# Fitting a nanobody to 4-carboxymuconolactone decarboxylase

How does one binder satisfy a surface that is partly charged and partly greasy? This mostly helical site on 4-carboxymuconolactone decarboxylase from Hyphomicrobiales sets glutamates and arginines beside aromatic and aliphatic side chains, and a nanobody must accommodate them all. Every structure and binding change here is computed, with no measurement to confirm it.

Target sequence: MRRLIGENNYRERSEHVRSFGAELQEVAEQFVFEEVWMREGLDWRSRSLLCLGALTARGMWRPLRLHLHGAFNNGLTETEIREAIIHLAVYCGFPNASEANHVVEQVLAERRRPEPDAKE

Starting nanobody: EVQLQASGGGLVQAGGSLRLSCAASGSDRPFRYMAWYRQSPGKERELVAKSLRRRTYYADSVKGRFTISNDAAKNTVDLQMNSLKPEDTAVYYCNAAYLISDGGIYSVNQVWGQGTQVTVSS

Folding the sequences together gives this model.
Amino acid sequence: MRRLIGENNYRERSEHVRSFGAELQEVAEQFVFEEVWMREGLDWRSRSLLCLGALTARGMWRPLRLHLHGAFNNGLTETEIREAIIHLAVYCGFPNASEANHVVEQVLAERRRPEPDAKE
Amino acid sequence: EVQLQASGGGLVQAGGSLRLSCAASGSDRPFRYMAWYRQSPGKERELVAKSLRRRTYYADSVKGRFTISNDAAKNTVDLQMNSLKPEDTAVYYCNAAYLISDGGIYSVNQVWGQGTQVTVSS
């Protein structure tokens, strides 16, 4: 007996279904992406470094994971990330810098894994 | 995993035309930003044209000759290149960017296609 469900992922994917947060997401896409990140005065690598610093200082480890993936996608290297965290230890303290290193290890492991099956 | 595939490059004589196409796959998300860059040997990669939802932008060196266009249904972005000149010779790269979020914290991800060679002979 076939499990159609998993496949479709049903998914009409949900990308056709309007979530409760859809209006807020559209506002965020306009402001964050179009009005802030797309500004020409600072490149995306530098913007990613600012985000890593802010999130490390605030101890926001789950969002830091997201931004580390973004940082690598925006062209930061493992060496540059290592240097950034060493730099942040001076200003954020060694416990926060150490936790950031742990999050980097998690991200590196995630990026080495094979791509998941496209079908669900 | 998002992938971009650029195609349409080749050899053309000066004054001719080419149409580059960039197709995106592996994404459940619409792209709000798509662009074409080019790189000549010994030079840095430069923006040629970009499309950001409601706006298009062109480098001064290509205005009036190149046109960027989107097809959301096919998830492609094309670059129509007319009146080609030898200085347009370069590897052309497509680029896309989109927003991802977790708990109200937003990051911009970008992705690059493999380059496609355009050569314009005199």

Numbering runs sequentially along each chain, not by an antibody scheme. Substitutions are always in the binder, and each design is compared with the baseline, the best design so far.

## 1. K50I + R54S + Y106M

In CDR2, K50 pairs with target E40, while R54 has no lasting partner. Y106 in CDR3 rests against target A28 and V32. Do these substitutions compromise recognition of the target?

No, predicted recognition is about the same, and the baseline stays. Salt bridges to target E40 and E34 disappear, but S54 hydrogen-bonds to E34 and M106 keeps the tyrosine's contacts, adding target E29. Gains and losses may cancel.

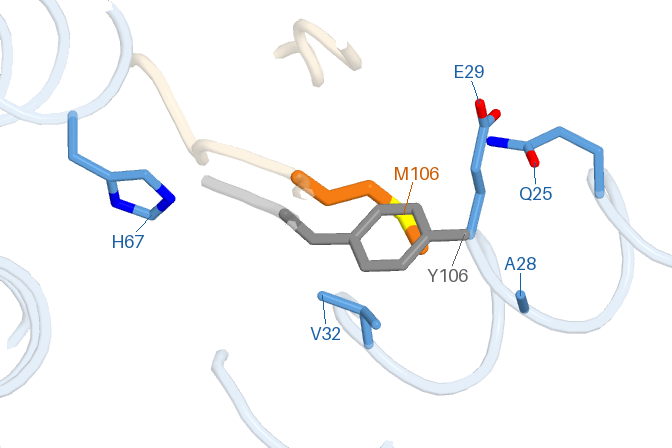
Y106M beside target A28, E29, V32 and H67, with the old side chain grey, the new one orange and target residues blue. The close-ups each come from a single predicted structure, whose polar contacts are dashed; the text counts only contacts that most of the models share.

## 2. R55K + N109F

R55 in CDR2 makes no consistent contact, and N109 in CDR3 hydrogen-bonds to target N73. How is the thermodynamic favourability of binding affected?

It is predicted to rise, and this design becomes the baseline. K55 remains unengaged, while F109 spreads across target L66, H69, G70 and N73. Glycine leaves room for a ring against the helix, a plausible source of the gain, although the substitutions are not tested separately.

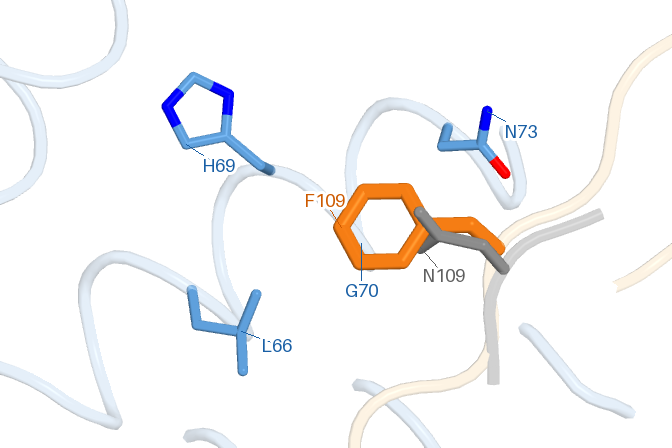
N109F with target L66, H69, G70 and N73.

## 3. I105L

I105 in CDR3 touches target M60 and P63. Is I105L expected to increase affinity?

Yes, an increase is expected, and L105 is carried forward. It keeps both contacts and gains a backbone hydrogen bond to target H67, which binder Y106 loses. Binder V108 adds one to target N74. Moving the branch away from the backbone may let the loop settle better.

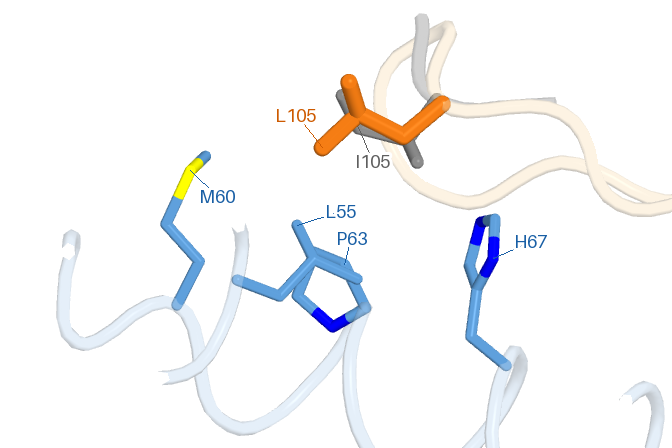
I105L with target L55, M60, P63 and H67.

## 4. R53Q + S107G

R53 in CDR2 forms a salt bridge with target E26 and a hydrogen bond with Q30. S107 in CDR3 lies against target H67. Can I order this design without worrying about losing binding?

No, binding is predicted to drop. Q53 merely grazes target Q30 and E34, and G107 only skims target W37 and H67. Lost charge pairing, lost packing or a floppier loop could each contribute.

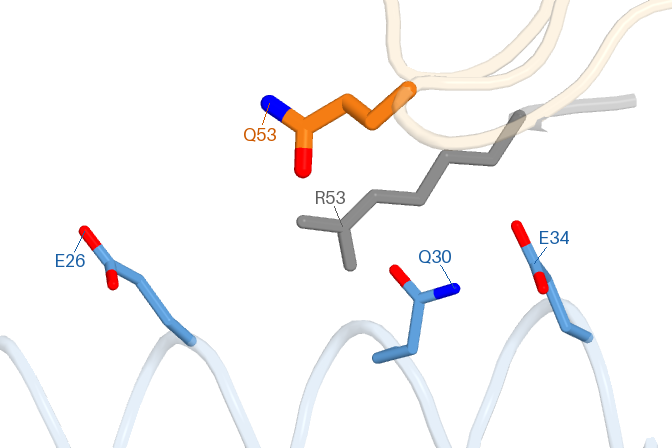
R53Q with target E26, Q30 and E34.

## 5. Y33F + F109Q

Y33 in CDR1 contacts target F33 and M38, while F109 covers the target helix around G70. Is this pair an upgrade over the baseline?

No, it is a large predicted downgrade. The new ring at binder position 33 keeps both contacts, but Q109 offers just a hydrogen bond to target N73, and neighbouring backbone bonds to N73 and N74 vanish. Uncovering the helix is the likelier cause, though a cost from the missing hydroxyl cannot be excluded.

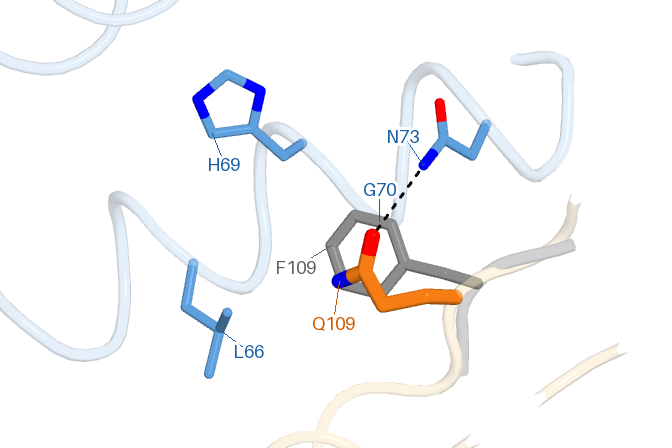
F109Q with target L66, H69, G70 and N73.

## 6. Y33H

Binder Y33 sits against target F33 and M38. Does Y33H compromise recognition?

No, modelled recognition is essentially unaffected, and tyrosine stays. Histidine reaches the same partners, while binder K50 replaces L52 against target M38. A smaller flat ring apparently suffices in this baseline.

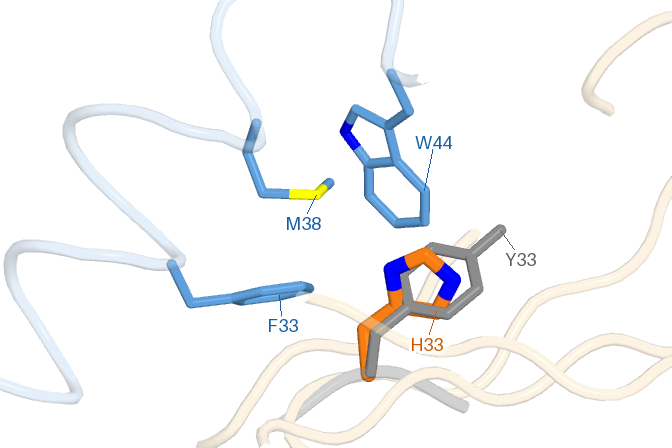
Y33H with target F33, M38 and W44.

## 7. L99V + F109L

In CDR3, L99 touches target E29 and F33, and F109 spans target L66, H69, G70 and N73. What happens to the favourability of binding?

It falls sharply in the prediction. V99 keeps its partners, but L109 retains only target G70, and the binder repositions. Hydrophobicity alone may not replace a broad ring, though the shorter valine could share the blame.

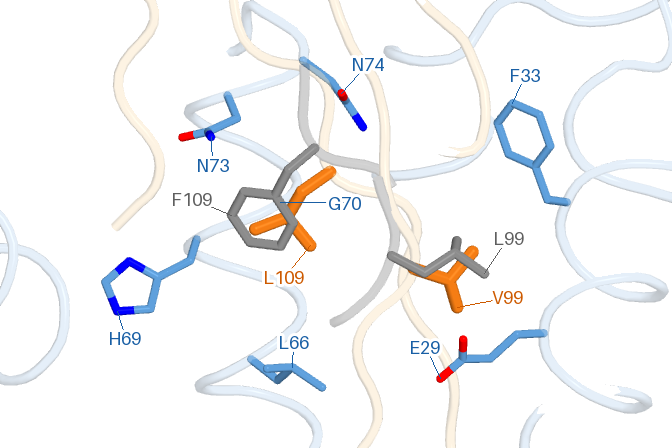
F109L and L99V with target E29, F33, L66, H69, G70 and N73.

## 8. D102K + Q110W

In CDR3, D102 forms a salt bridge with target R62. Q110 rests on target W44 and bonds to N73 through its backbone. Should affinity be expected to rise?

No, a decrease is expected. K102 brings positive charge close to target R62. W110 reaches target F33, M38, W44 and N74, but binder A97 and V108 lose their hold on W44. Repulsion and crowding may outweigh the added surface.

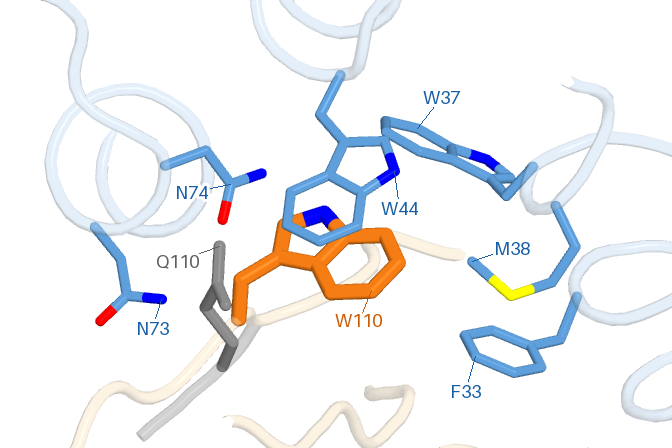
Q110W with target F33, W37, M38, W44, N73 and N74.

## 9. A97I + S107T

A97 in CDR3 meets target F33 and W44, and S107 meets target H67. Can I order this pair without fear of weaker binding?

Yes, the prediction is that binding improves, making this the baseline. I97 offers more hydrocarbon to the same aromatics, and T107 adds target L66. Both may fill spare space. Meanwhile binder Y33 trades target M38 for a hydrogen bond to E34.

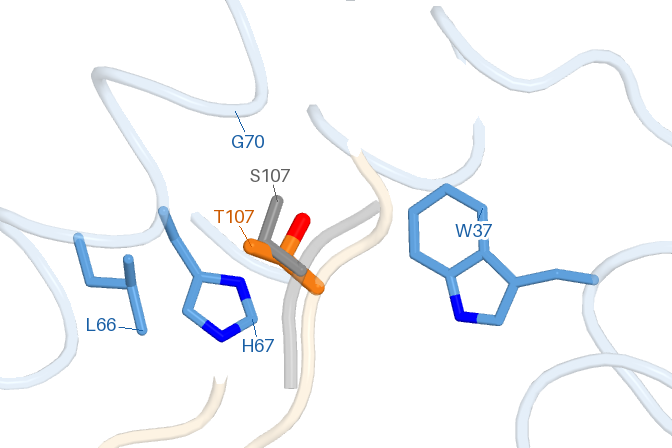
S107T with target W37, L66, H67 and G70.

## 10. Y33L + D102Q

Y33 now touches target F33 and hydrogen-bonds to E34. D102 pairs with target R62 and touches P63. Is this design an upgrade?

No, it is a steep computed downgrade, with the binder sitting differently. L33 contacts target F33 and M38 but cannot bond to E34. Q102 keeps its neighbours without the salt bridge. Either polar loss could matter.

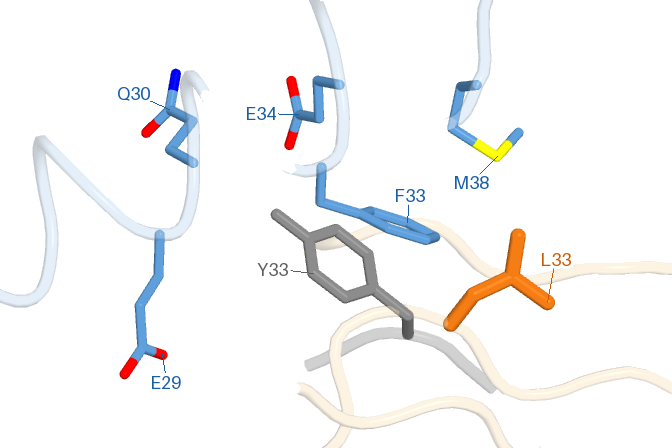
Y33L with target E29, Q30, F33, E34 and M38.

## 11. Y33E

Y33 supplies a ring to target F33 and a hydrogen bond to target E34. Does Y33E compromise recognition?

Yes, severely, according to the prediction. Glutamate only brushes target F33 and M38, the binder moves, and CDR1 loses salt bridges to target E26 and E29. A carboxylate probably suits neither the greasy patch nor its acidic border.

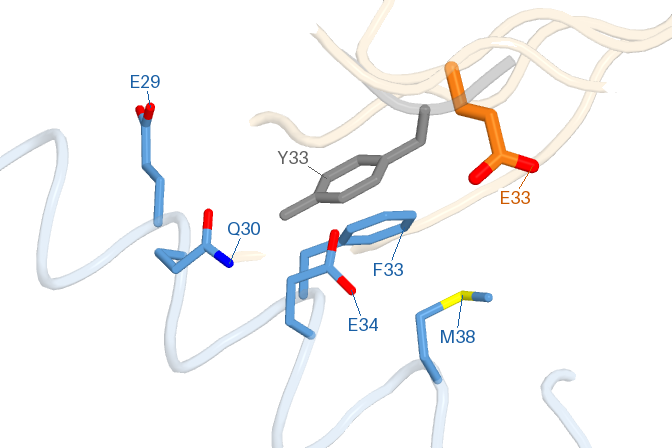
Y33E with target E29, Q30, F33, E34 and M38.

## 12. S27F + Y33W + Y98K

S27 in CDR1 has no regular partner, Y33 engages target F33 and E34, and Y98 in CDR3 grazes target L4. How does the favourability of binding respond?

The computed favourability goes far down. Neither F27 nor K98 finds a steady partner. W33 keeps the bond to target E34 and adds E29 and Q30, yet the binder shifts and T107 and F109 leave target L66. The bulkier ring may pry CDR3 away, but the three effects are inseparable.

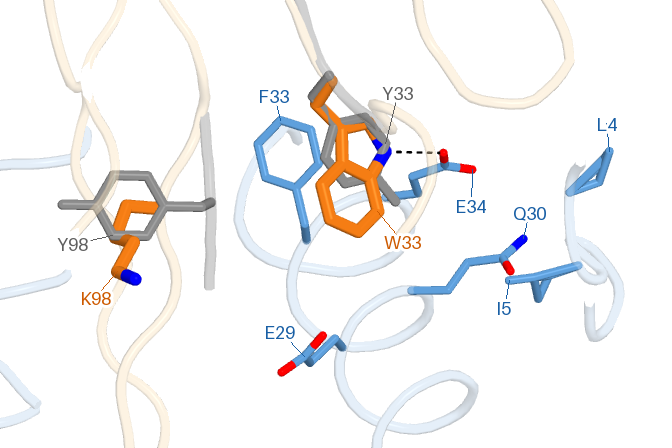
Y33W and Y98K with target L4, I5, E29, Q30, F33 and E34.

## 13. R53K + D102S

R53 now forms salt bridges with target E26, E29 and E34, while D102 pairs with target R62. Is an increase in affinity expected?

No, affinity is expected to decline. K53 retains only target E26, and S102 leaves target R62 for P63 and L66. Lysine's single ammonium group probably cannot span the acids as arginine's guanidinium does, though serine may also cost something.

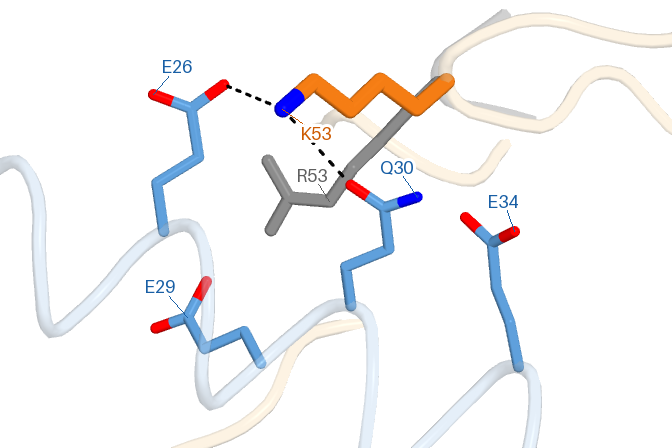
R53K with target E26, E29, Q30 and E34.

## 14. L52V + D102Q

L52 in CDR2 leans on target M38, and D102 contacts target R62 and P63. Can I order this design without risking binding?

No, predicted binding drops steeply. V52 loses target M38, the binder resettles, and its Y33 lets go of target E34. Q102 again lacks the salt bridge. Valine may be too short, but the charge loss confounds that reading.

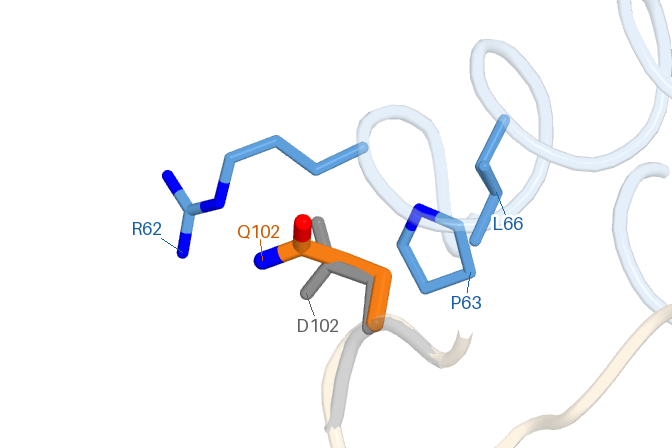
D102Q with target R62, P63 and L66.

## 15. Y98F + I100A + D102Q

In CDR3, Y98 skims target L4, I100 touches target I5 and L66, and D102 pairs with target R62. Is this trio an upgrade?

Yes, it is a predicted upgrade and the new baseline. F98 nestles against target M1, I5 and R13, perhaps using room freed by A100, which keeps only L66. Q102 touches target R62, P63 and L66. The salt bridge is dispensable here, which suggests that Y33L and L52V contributed to the losses in designs 10 and 14.

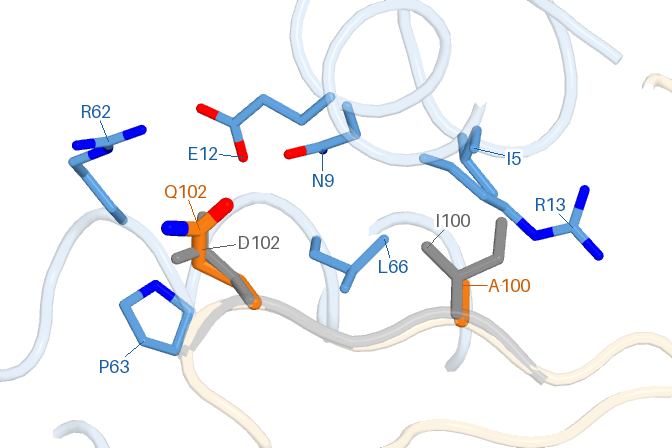
D102Q and I100A with target I5, R13, R62, P63 and L66.

## 16. L105V

L105 contacts target M60 and P63, and its backbone bonds to H67. Does L105V compromise recognition?

Yes, modelled recognition suffers greatly, and leucine stays. V105 keeps only target P63, and new contacts elsewhere do not compensate. Valine seems too short to reach M60 and, like isoleucine, branches next to the backbone and lacks the H67 bond.

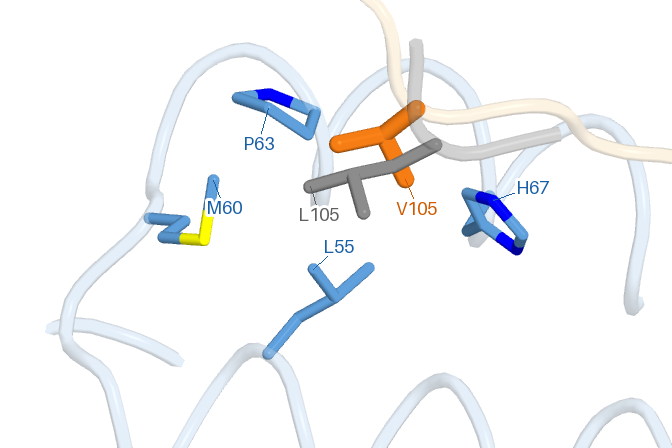
L105V with target L55, M60, P63 and H67.

## What this target wants

Design 15 is the best overall, with predicted binding far better than the start. It carries R55K + A97I + Y98F + I100A + D102Q + I105L + S107T + N109F.

Final sequence: EVQLQASGGGLVQAGGSLRLSCAASGSDRPFRYMAWYRQSPGKERELVAKSLRRKTYYADSVKGRFTISNDAAKNTVDLQMNSLKPEDTAVYYCNAIFLASQGGLYTVFQVWGQGTQVTVSS

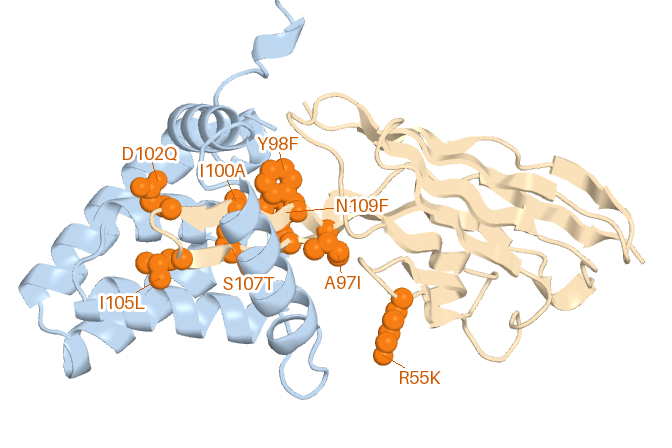
The final complex, target pale blue and binder pale orange, with side chains that differ from the start as orange spheres.

The predictions favour a closely fitted, largely hydrophobic CDR3. The clearest preference, tested singly, is leucine at binder position 105, against target M60 and P63. Support from combined substitutions points to phenylalanine at 109 over target G70, isoleucine at 97 against target F33 and W44, threonine at 107 beside target L66 and H67, and phenylalanine at 98 alongside alanine at 100. Binder V108, never varied, also meets the target's aromatic patch.

Outside CDR3, they favour arginine at 53 facing the target's glutamates, leucine at 52 against target M38, and a medium-sized ring at 33, where histidine matches tyrosine in an earlier baseline. Position 102 can do without its negative charge in the right company.

The predictions argue against valine at 105 and glutamate at 33. Less certainly, they discourage giving up the ring at 109, placing positive charge near target R62, and adding tryptophans whose extra contacts come at the expense of existing ones.